# Design review: an antibody Fv against YhbY

The target is the ribosome assembly RNA-binding protein YhbY from Calditrichota: MLSGKEKRALRAQGNQLRTEIWVGKEGISEGTLKALENSFNTKELVKIKLQENCPLEKQEVADILCRKTRSELVQILGNTILLYRPLPEEQ

The starting Fv, numbered sequentially along its heavy (H:) and light (L:) chains: VH: QVQLVQSGAEVKKPGASVKVSCKASGYLLVIGYVHWVRQAPGQGLEWMGRINIRDGETKYAPRLQDRVTMTRDTSTSTVYMELSSLRSEDTAVYYCARDDRALGVRKAYWGQGTTVTVSS VL: DVVMTQSPLSLPVTLGQPASISCKSSQSLVNSNGHTFLNWFQQRPGQSPRRLIYEASNRDSGVPDRFSGSGSGTDFTLKISRVEAEDVGVYYCMQHFQSPRTFGQGTRLEIK

Backbone model:
Amino acid sequence: MLSGKEKRALRAQGNQLRTEIWVGKEGISEGTLKALENSFNTKELVKIKLQENCPLEKQEVADILCRKTRSELVQILGNTILLYRPLPEEQ
Amino acid sequence: QVQLVQSGAEVKKPGASVKVSCKASGYLLVIGYVHWVRQAPGQGLEWMGRINIRDGETKYAPRLQDRVTMTRDTSTSTVYMELSSLRSEDTAVYYCARDDRALGVRKAYWGQGTTVTVSS
Amino acid sequence: DVVMTQSPLSLPVTLGQPASISCKSSQSLVNSNGHTFLNWFQQRPGQSPRRLIYEASNRDSGVPDRFSGSGSGTDFTLKISRVEAEDVGVYYCMQHFQSPRTFGQGTRLEIK
């Protein structure tokens, strides 16, 4: 579980990140999950944006993505969600 | 801008200990790992161990585990490596290094190196 | 320990020509999830090492695209498509599949 101090540090880093994943009118699809998983294969911090036509609420999207990818929520800011998942240091 | 700045060169007698510091400037994360790698004159790279910044958990190379101790002080954004019972073969440049995967960038940071000379 | 073997150990190259460095591990570096625990580093004369490639084939930020990594399992290659003067230095592969992390012996690249 990320502490408040850890979340603050990760939010500061996240401010320089570009959005990699968009969630629109189809909500969270299998393609969405594959794209997010592929991003997490090379990155520990990923920024997702909800488009205006997304039928899901921000917290709902965050909860589903965290559960499905075993990631942790860092921040919800506006329509942007910042997620964290550490890469393995070894086998 | 993240940098790792190491303490200055050291000259030691056999049997002594050395403690090298590695301070992050800019944003030092409270998570991630700092690794220590050394390089004897004219030789390749040898991994010594690493410390988990979050909880202080350490993992050491088996050849050094009886003599090396790594610690961190998150309040000063500094990690330390201490090597005891020094021998002439411990003469090397000692580097700290950090994988910066938590920034969503594909970059690693290395300190400038600390020369430790062990001579009688 | 996983043994990392590089070849050649000395690599004189004509400026503007390609270079290729081989790295072989004593066991597979790929886990069941498809992660490859192989990195490449460059050390220019008088400088600290710099990571070039992670997970066998991914360039770090700021690394020129003339550098490429390839390979799988136990056999890995670093290629420089056109060697420039700034590429002089020693190149190391490193595995982090299991502890301790281990490096190859290094390949010294020089301009002839």

All structures and binding effects described here are computed predictions, not experimental measurements.

## Step 1: H:Arg101Ser

Put simply, H:Arg101Ser is predicted to leave the binder holding the target about as before. The CDR-H3 arginine rests against target Leu87, whereas serine only grazes target Thr42. The long side chain seems to contribute little in this setting, and the starting Fv remains the working design.

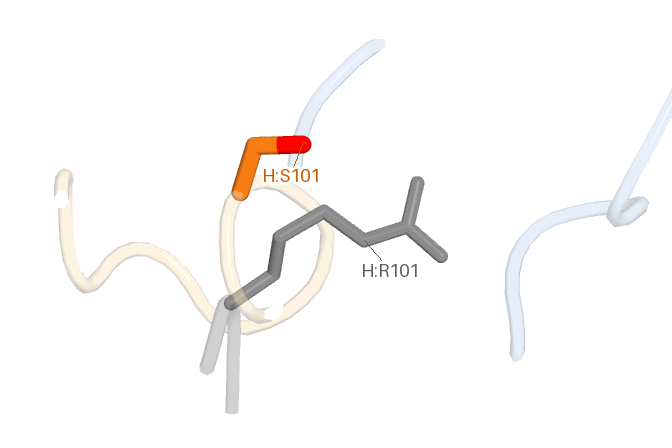
H:Arg101Ser, with the old binder laid onto the new pose, the old side chain gray and the new one orange; target residues, blue in close-ups, are too distant to be drawn. Here and below, any dashes link polar atoms that lie close in one sampled model; a bond that most other predictions lack is treated as absent in the text.

## Step 2: H:Arg101Thr

The short version for H:Arg101Thr: likely no change in binding. Threonine also gives up target Leu87 and just brushes target Thr42 and Lys43. Neither small polar residue offers an advantage, so arginine stays.

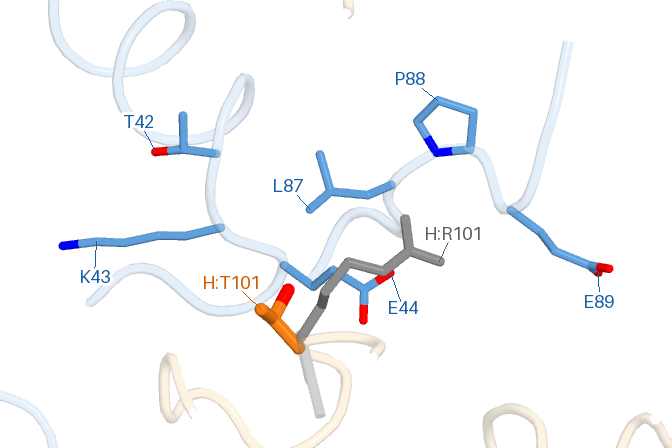
H:Arg101Thr with target Thr42, Lys43, Glu44 and Leu87 to Glu89.

## Step 3: H:Leu103Gly

Were the binder to take on H:Leu103Gly, the predicted result would be a large improvement in binding. The CDR-H3 leucine lies against Gln13 on a target helix, while glycine hardly reaches target Gln13 and Leu17. Elsewhere, H:His35 gains packing and a hydrogen bond with target Glu89, H:Arg50 moves its salt bridge from target Glu89 to Glu90, and L:Ser99 loses its backbone hydrogen bond to Glu90.

Less bulk, or glycine's backbone freedom, may let the wider interface settle better. The substitution enters the working design.

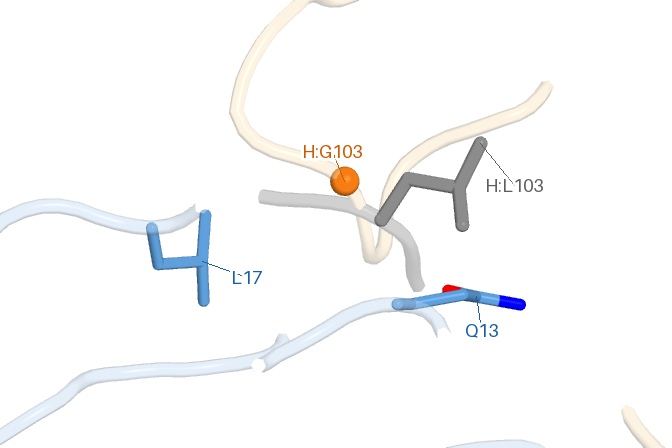
H:Leu103Gly with target Gln13 and Leu17.

## Step 4: H:Ile31Asp

Put simply, H:Ile31Asp is expected to make the binder stick far less tightly. The CDR-H1 isoleucine sits against target Leu10 and Tyr84; with aspartate, the complex cannot be placed reliably. Burying a carboxylate on this hydrophobic patch is probably costly. Isoleucine stays.

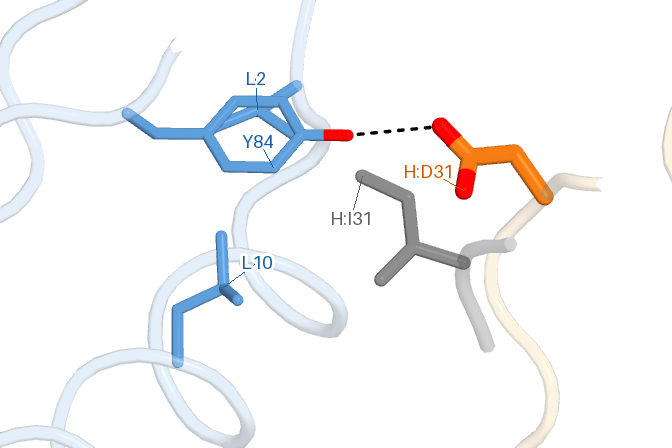
H:Ile31Asp with target Leu2, Leu10 and Tyr84.

## Step 5: L:Asn31Leu

The short version for L:Asn31Leu: binding is likely about the same. In CDR-L1, leucine keeps asparagine's packing against target Gln91 but loses its hydrogen bond. That bond may matter little, or new contacts may offset it, including H:Leu28 against target Ala9 and a backbone hydrogen bond between H:Arg101 and target Glu44. Asparagine is retained.

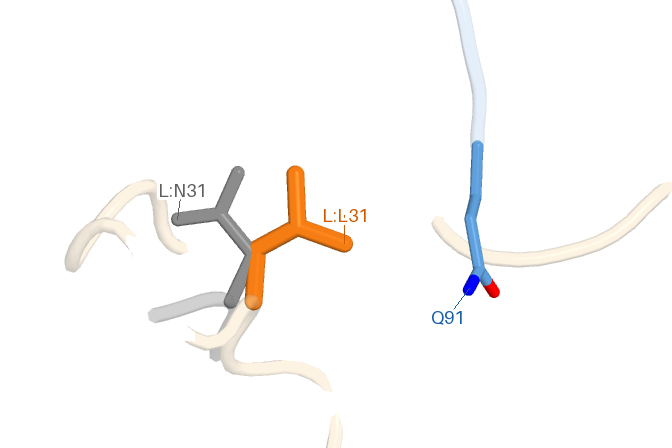
L:Asn31Leu with target Gln91.

## Step 6: H:Tyr33Phe

With H:Tyr33Phe, the modelled result would be essentially unchanged binding. Either ring at this CDR-H1 position lies against target Glu89, which suggests that the hydroxyl is dispensable. L:His35 also picks up contact with target Pro88. The working design keeps tyrosine.

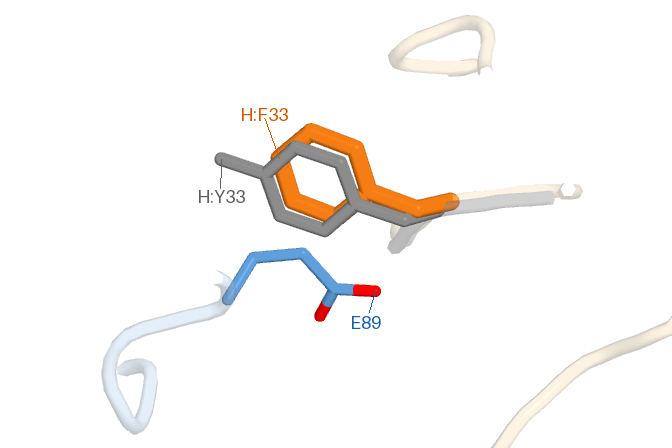
H:Tyr33Phe with target Glu89.

## Step 7: H:Tyr33Ile

Put simply, H:Tyr33Ile weakens predicted binding. Isoleucine only skims target Glu89, H:His35 loses its hold on that residue, and H:Arg50 switches back from target Glu90 to Glu89. Since phenylalanine is tolerated, the position appears to need a ring's reach and flat face more than hydrophobicity alone. Tyrosine stays.

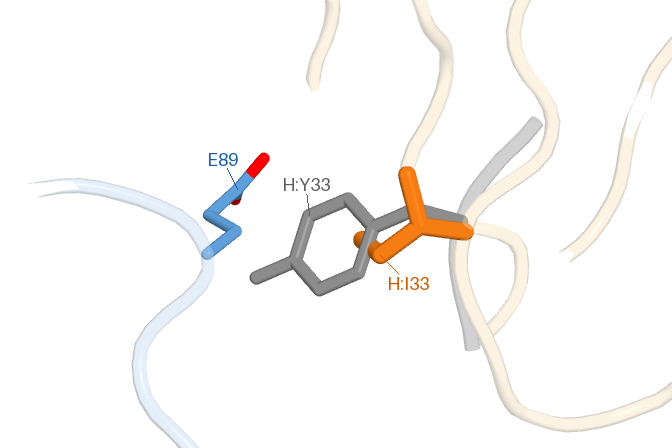
H:Tyr33Ile with target Glu89.

## Step 8: H:Arg54Tyr

The short version for H:Arg54Tyr: likely much worse binding. The CDR-H2 arginine forms salt bridges with target Glu6 and Glu72 and a hydrogen bond to the backbone of target Met1. The tyrosine variant has no dependable binding geometry, plausibly because a neutral ring cannot replace a positive charge at this acidic site. Arginine is kept.

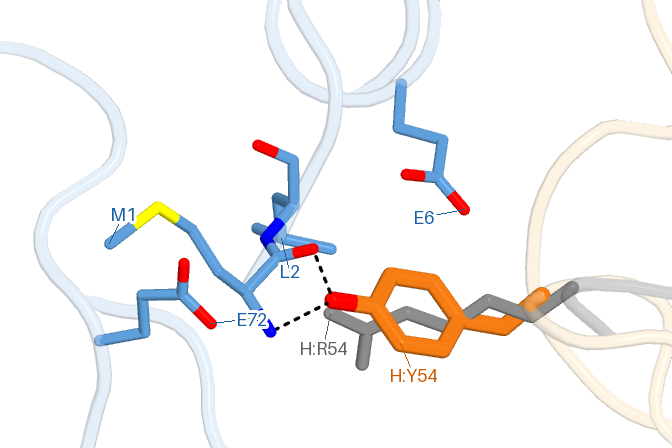
H:Arg54Tyr with target Met1, Leu2, Glu6 and Glu72.

## Step 9: H:Arg101Ser alongside H:Gly103

Were the working design to take on H:Arg101Ser now, the predicted result would be a large loss of binding. With H:Gly103 present, arginine lies against target Glu44 and Leu87, forms salt bridges with target Glu44 and Glu89, and hydrogen-bonds to the Leu87 backbone. Serine keeps only a faint touch on Glu44, and the bridges from H:Arg50 to target Glu90 and H:Arg54 to target Glu72 disappear.

The same substitution is neutral in step 1, probably because arginine has less to do there. A position's tolerance is therefore worth rechecking after a neighbour changes. Serine is not adopted.

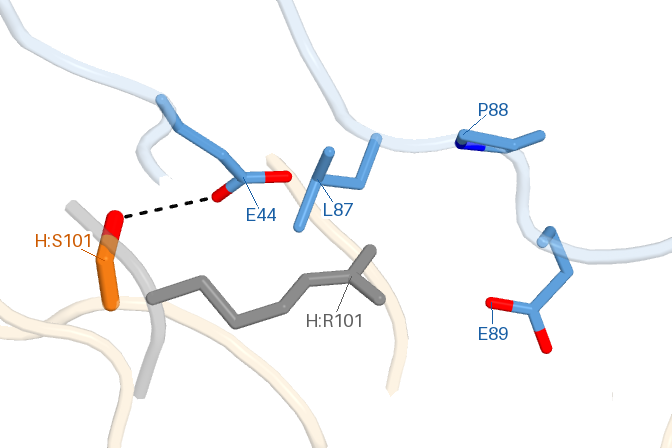
H:Arg101Ser with target Glu44, Leu87, Pro88 and Glu89.

## Step 10: H:Arg101Met and L:Phe97Gln

Put simply, H:Arg101Met and L:Phe97Gln together are predicted to loosen the binder's grip greatly. Methionine removes the charge that pairs with target Glu44 and Glu89, and glutamine replaces the CDR-L3 ring resting on target Gln91. No trustworthy arrangement of the complex emerges, and the loss cannot be assigned to either substitution alone. Neither is kept.

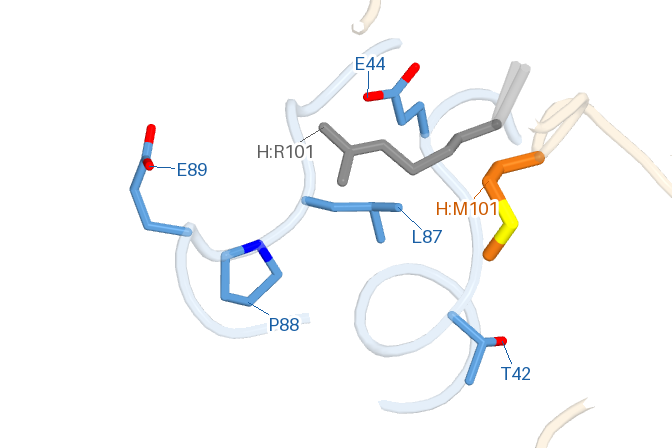
H:Arg101Met with target Thr42, Glu44 and Leu87 to Glu89.

## Step 11: H:Ala102Trp

The short version for H:Ala102Trp: likely worse binding. The CDR-H3 alanine contacts target Leu45, and tryptophan extends this to target Leu10, Gln13 and Tyr84. The broader contact does not explain the decline. The bulky ring may strain the fit, and H:Arg54 does lose its bridge to target Glu72. The working design is unchanged.

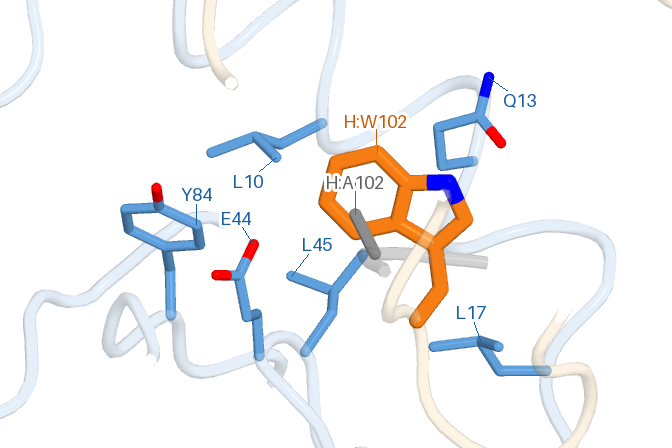
H:Ala102Trp with target Leu10, Gln13, Leu17, Glu44, Leu45 and Tyr84.

## Step 12: H:Arg101Lys

With H:Arg101Lys, the computed result would be a large improvement in binding. Lysine preserves the packing against target Glu44 and Leu87 and the salt bridge to target Glu89. It loses the Glu44 salt bridge and the Leu87 hydrogen bond, but bonds backbone to backbone with Glu44. H:Arg106 gains a hydrogen bond to the target Thr42 backbone and L:His35 meets target Pro88, although H:Asp99 comes close to the like-charged Glu89.

A slimmer cation may fit better, but the contacts do not fully explain the gain: the same Glu44 backbone bond appears without improvement in steps 5, 7 and 11. Lysine is carried forward.

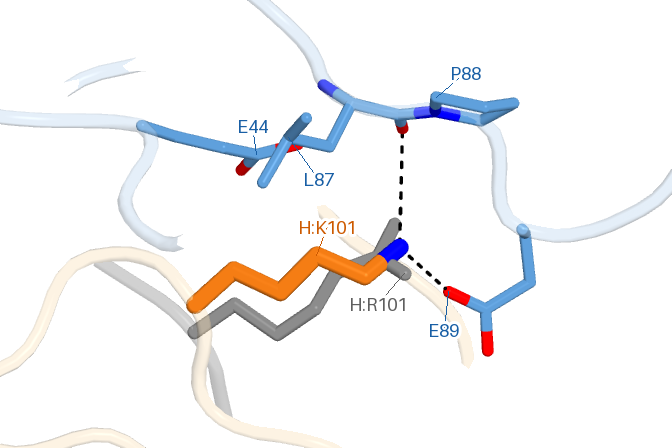
H:Arg101Lys with target Glu44, Leu87, Pro88 and Glu89.

## Step 13: H:Arg106Leu

Put simply, H:Arg106Leu makes predicted binding much weaker. This CDR-H3 arginine hydrogen-bonds to the backbone of target Thr42, which a leucine side chain cannot do, and leucine finds no lasting contact. H:His35 also loses its hydrogen bond to target Glu89, and H:Arg50 returns from target Glu90 to Glu89. Arginine may help position the whole loop, and it stays.

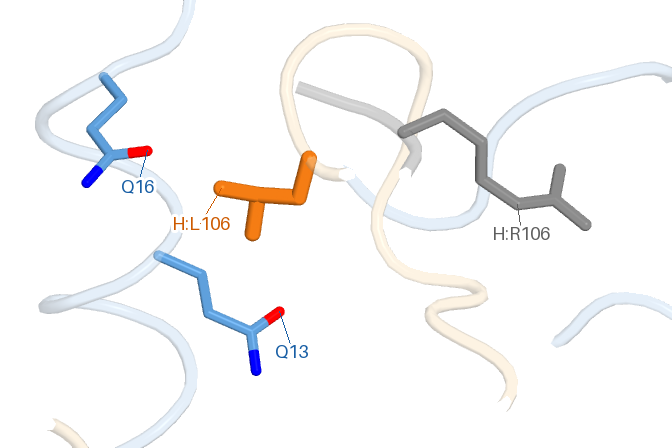
H:Arg106Leu, with the old binder laid onto the new pose, and target Gln13 and Gln16.

## Step 14: H:Ala102Leu and L:Arg101Tyr

The short version for H:Ala102Leu with L:Arg101Tyr: likely better binding. H:Leu102 trades alanine's contact with target Leu45 for target Leu10 and Tyr84. In CDR-L3, L:Arg101 has a salt bridge and a hydrogen bond with target Glu89; tyrosine instead lies against target Glu90 and hydrogen-bonds to it. H:His35 regains packing against Glu89, while H:Val30 leaves target Lys5.

Leucine may cover the hydrophobic patch without tryptophan's bulk, but neither substitution is tested alone, so the credit belongs to the pair. Both enter the working design.

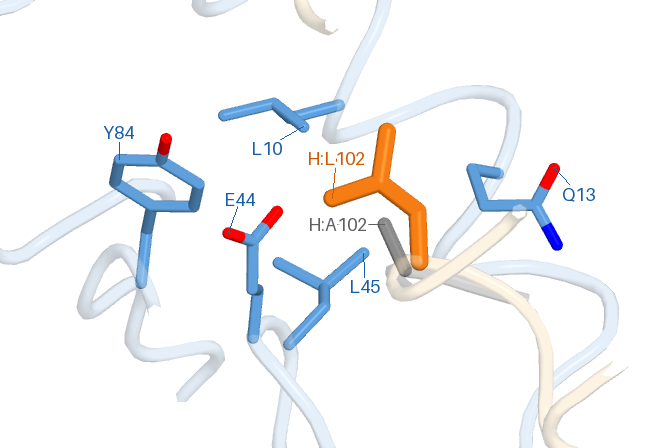
H:Ala102Leu with target Leu10, Gln13, Glu44, Leu45 and Tyr84.

## Step 15: L:Phe37Arg

Were the binder to take on L:Phe37Arg, the expected result would be a large loss of binding. The CDR-L1 phenylalanine lies across target Pro88 and Glu90, whereas arginine offers only a hydrogen bond to the Pro88 backbone. L:His35 loses contact with Pro88, and the hydrogen bonds from L:Asn31 to target Gln91 and H:Gly104 to target Lys43 go too. Even beside an acidic loop, ring packing seems worth more here than added charge. Phenylalanine stays.

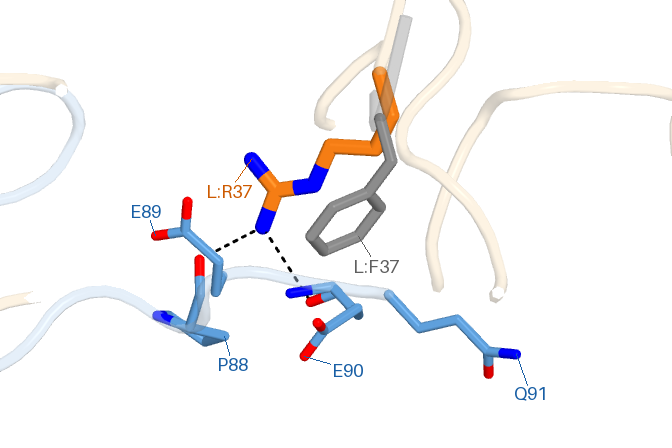
L:Phe37Arg with target Pro88, Glu89, Glu90 and Gln91.

## Combined substitutions: H:Arg101Lys, H:Ala102Leu, H:Leu103Gly and L:Arg101Tyr

The best design overall is that of step 14. Its interface is modelled with confidence, and it is predicted to bind far better than the starting Fv.

Its sequence: VH: QVQLVQSGAEVKKPGASVKVSCKASGYLLVIGYVHWVRQAPGQGLEWMGRINIRDGETKYAPRLQDRVTMTRDTSTSTVYMELSSLRSEDTAVYYCARDDKLGGVRKAYWGQGTTVTVSS VL: DVVMTQSPLSLPVTLGQPASISCKSSQSLVNSNGHTFLNWFQQRPGQSPRRLIYEASNRDSGVPDRFSGSGSGTDFTLKISRVEAEDVGVYYCMQHFQSPYTFGQGTRLEIK

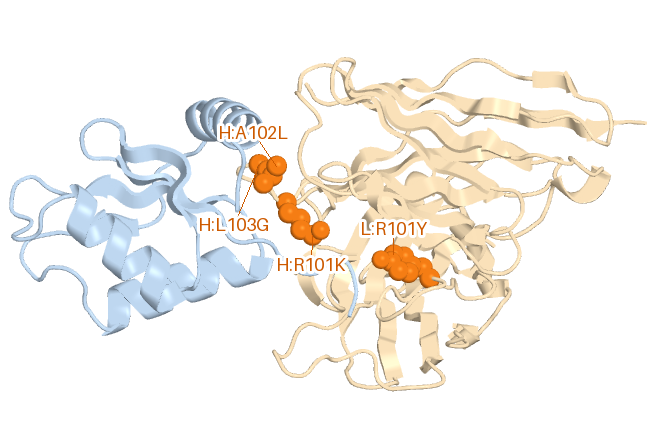
The final complex, with the target pale blue, the binder pale orange and side chains that differ from the start as orange spheres.

## What YhbY wants from a binder

Around the target loop from Leu87 to Gln91, the predictions favor a mix of positive charges and aromatic rings. H:Lys101 pairs with target Glu89, while H:Arg50 and H:Lys59 pair with target Glu90. H:Tyr33, where phenylalanine also serves, and L:Phe37 provide ring packing, and H:His35 and L:Tyr101 add hydrogen bonds.

Elsewhere, they favor the positive charge of H:Arg54 beside target Glu6 and the long hydrogen-bond donor H:Arg106 at target Thr42. The hydrophobic patch at target Leu10 and Tyr84 appears to suit medium aliphatic side chains: H:Ile31 and, on paired evidence only, H:Leu102. Next to it, H:Gly103 is strongly preferred to leucine.

The predictions argue against aspartate or tryptophan on that patch, against replacing the H:Tyr33 or L:Phe37 rings with non-aromatic side chains, and against removing the charge of H:Arg54, H:Arg106 or, once H:Gly103 is present, position H:101.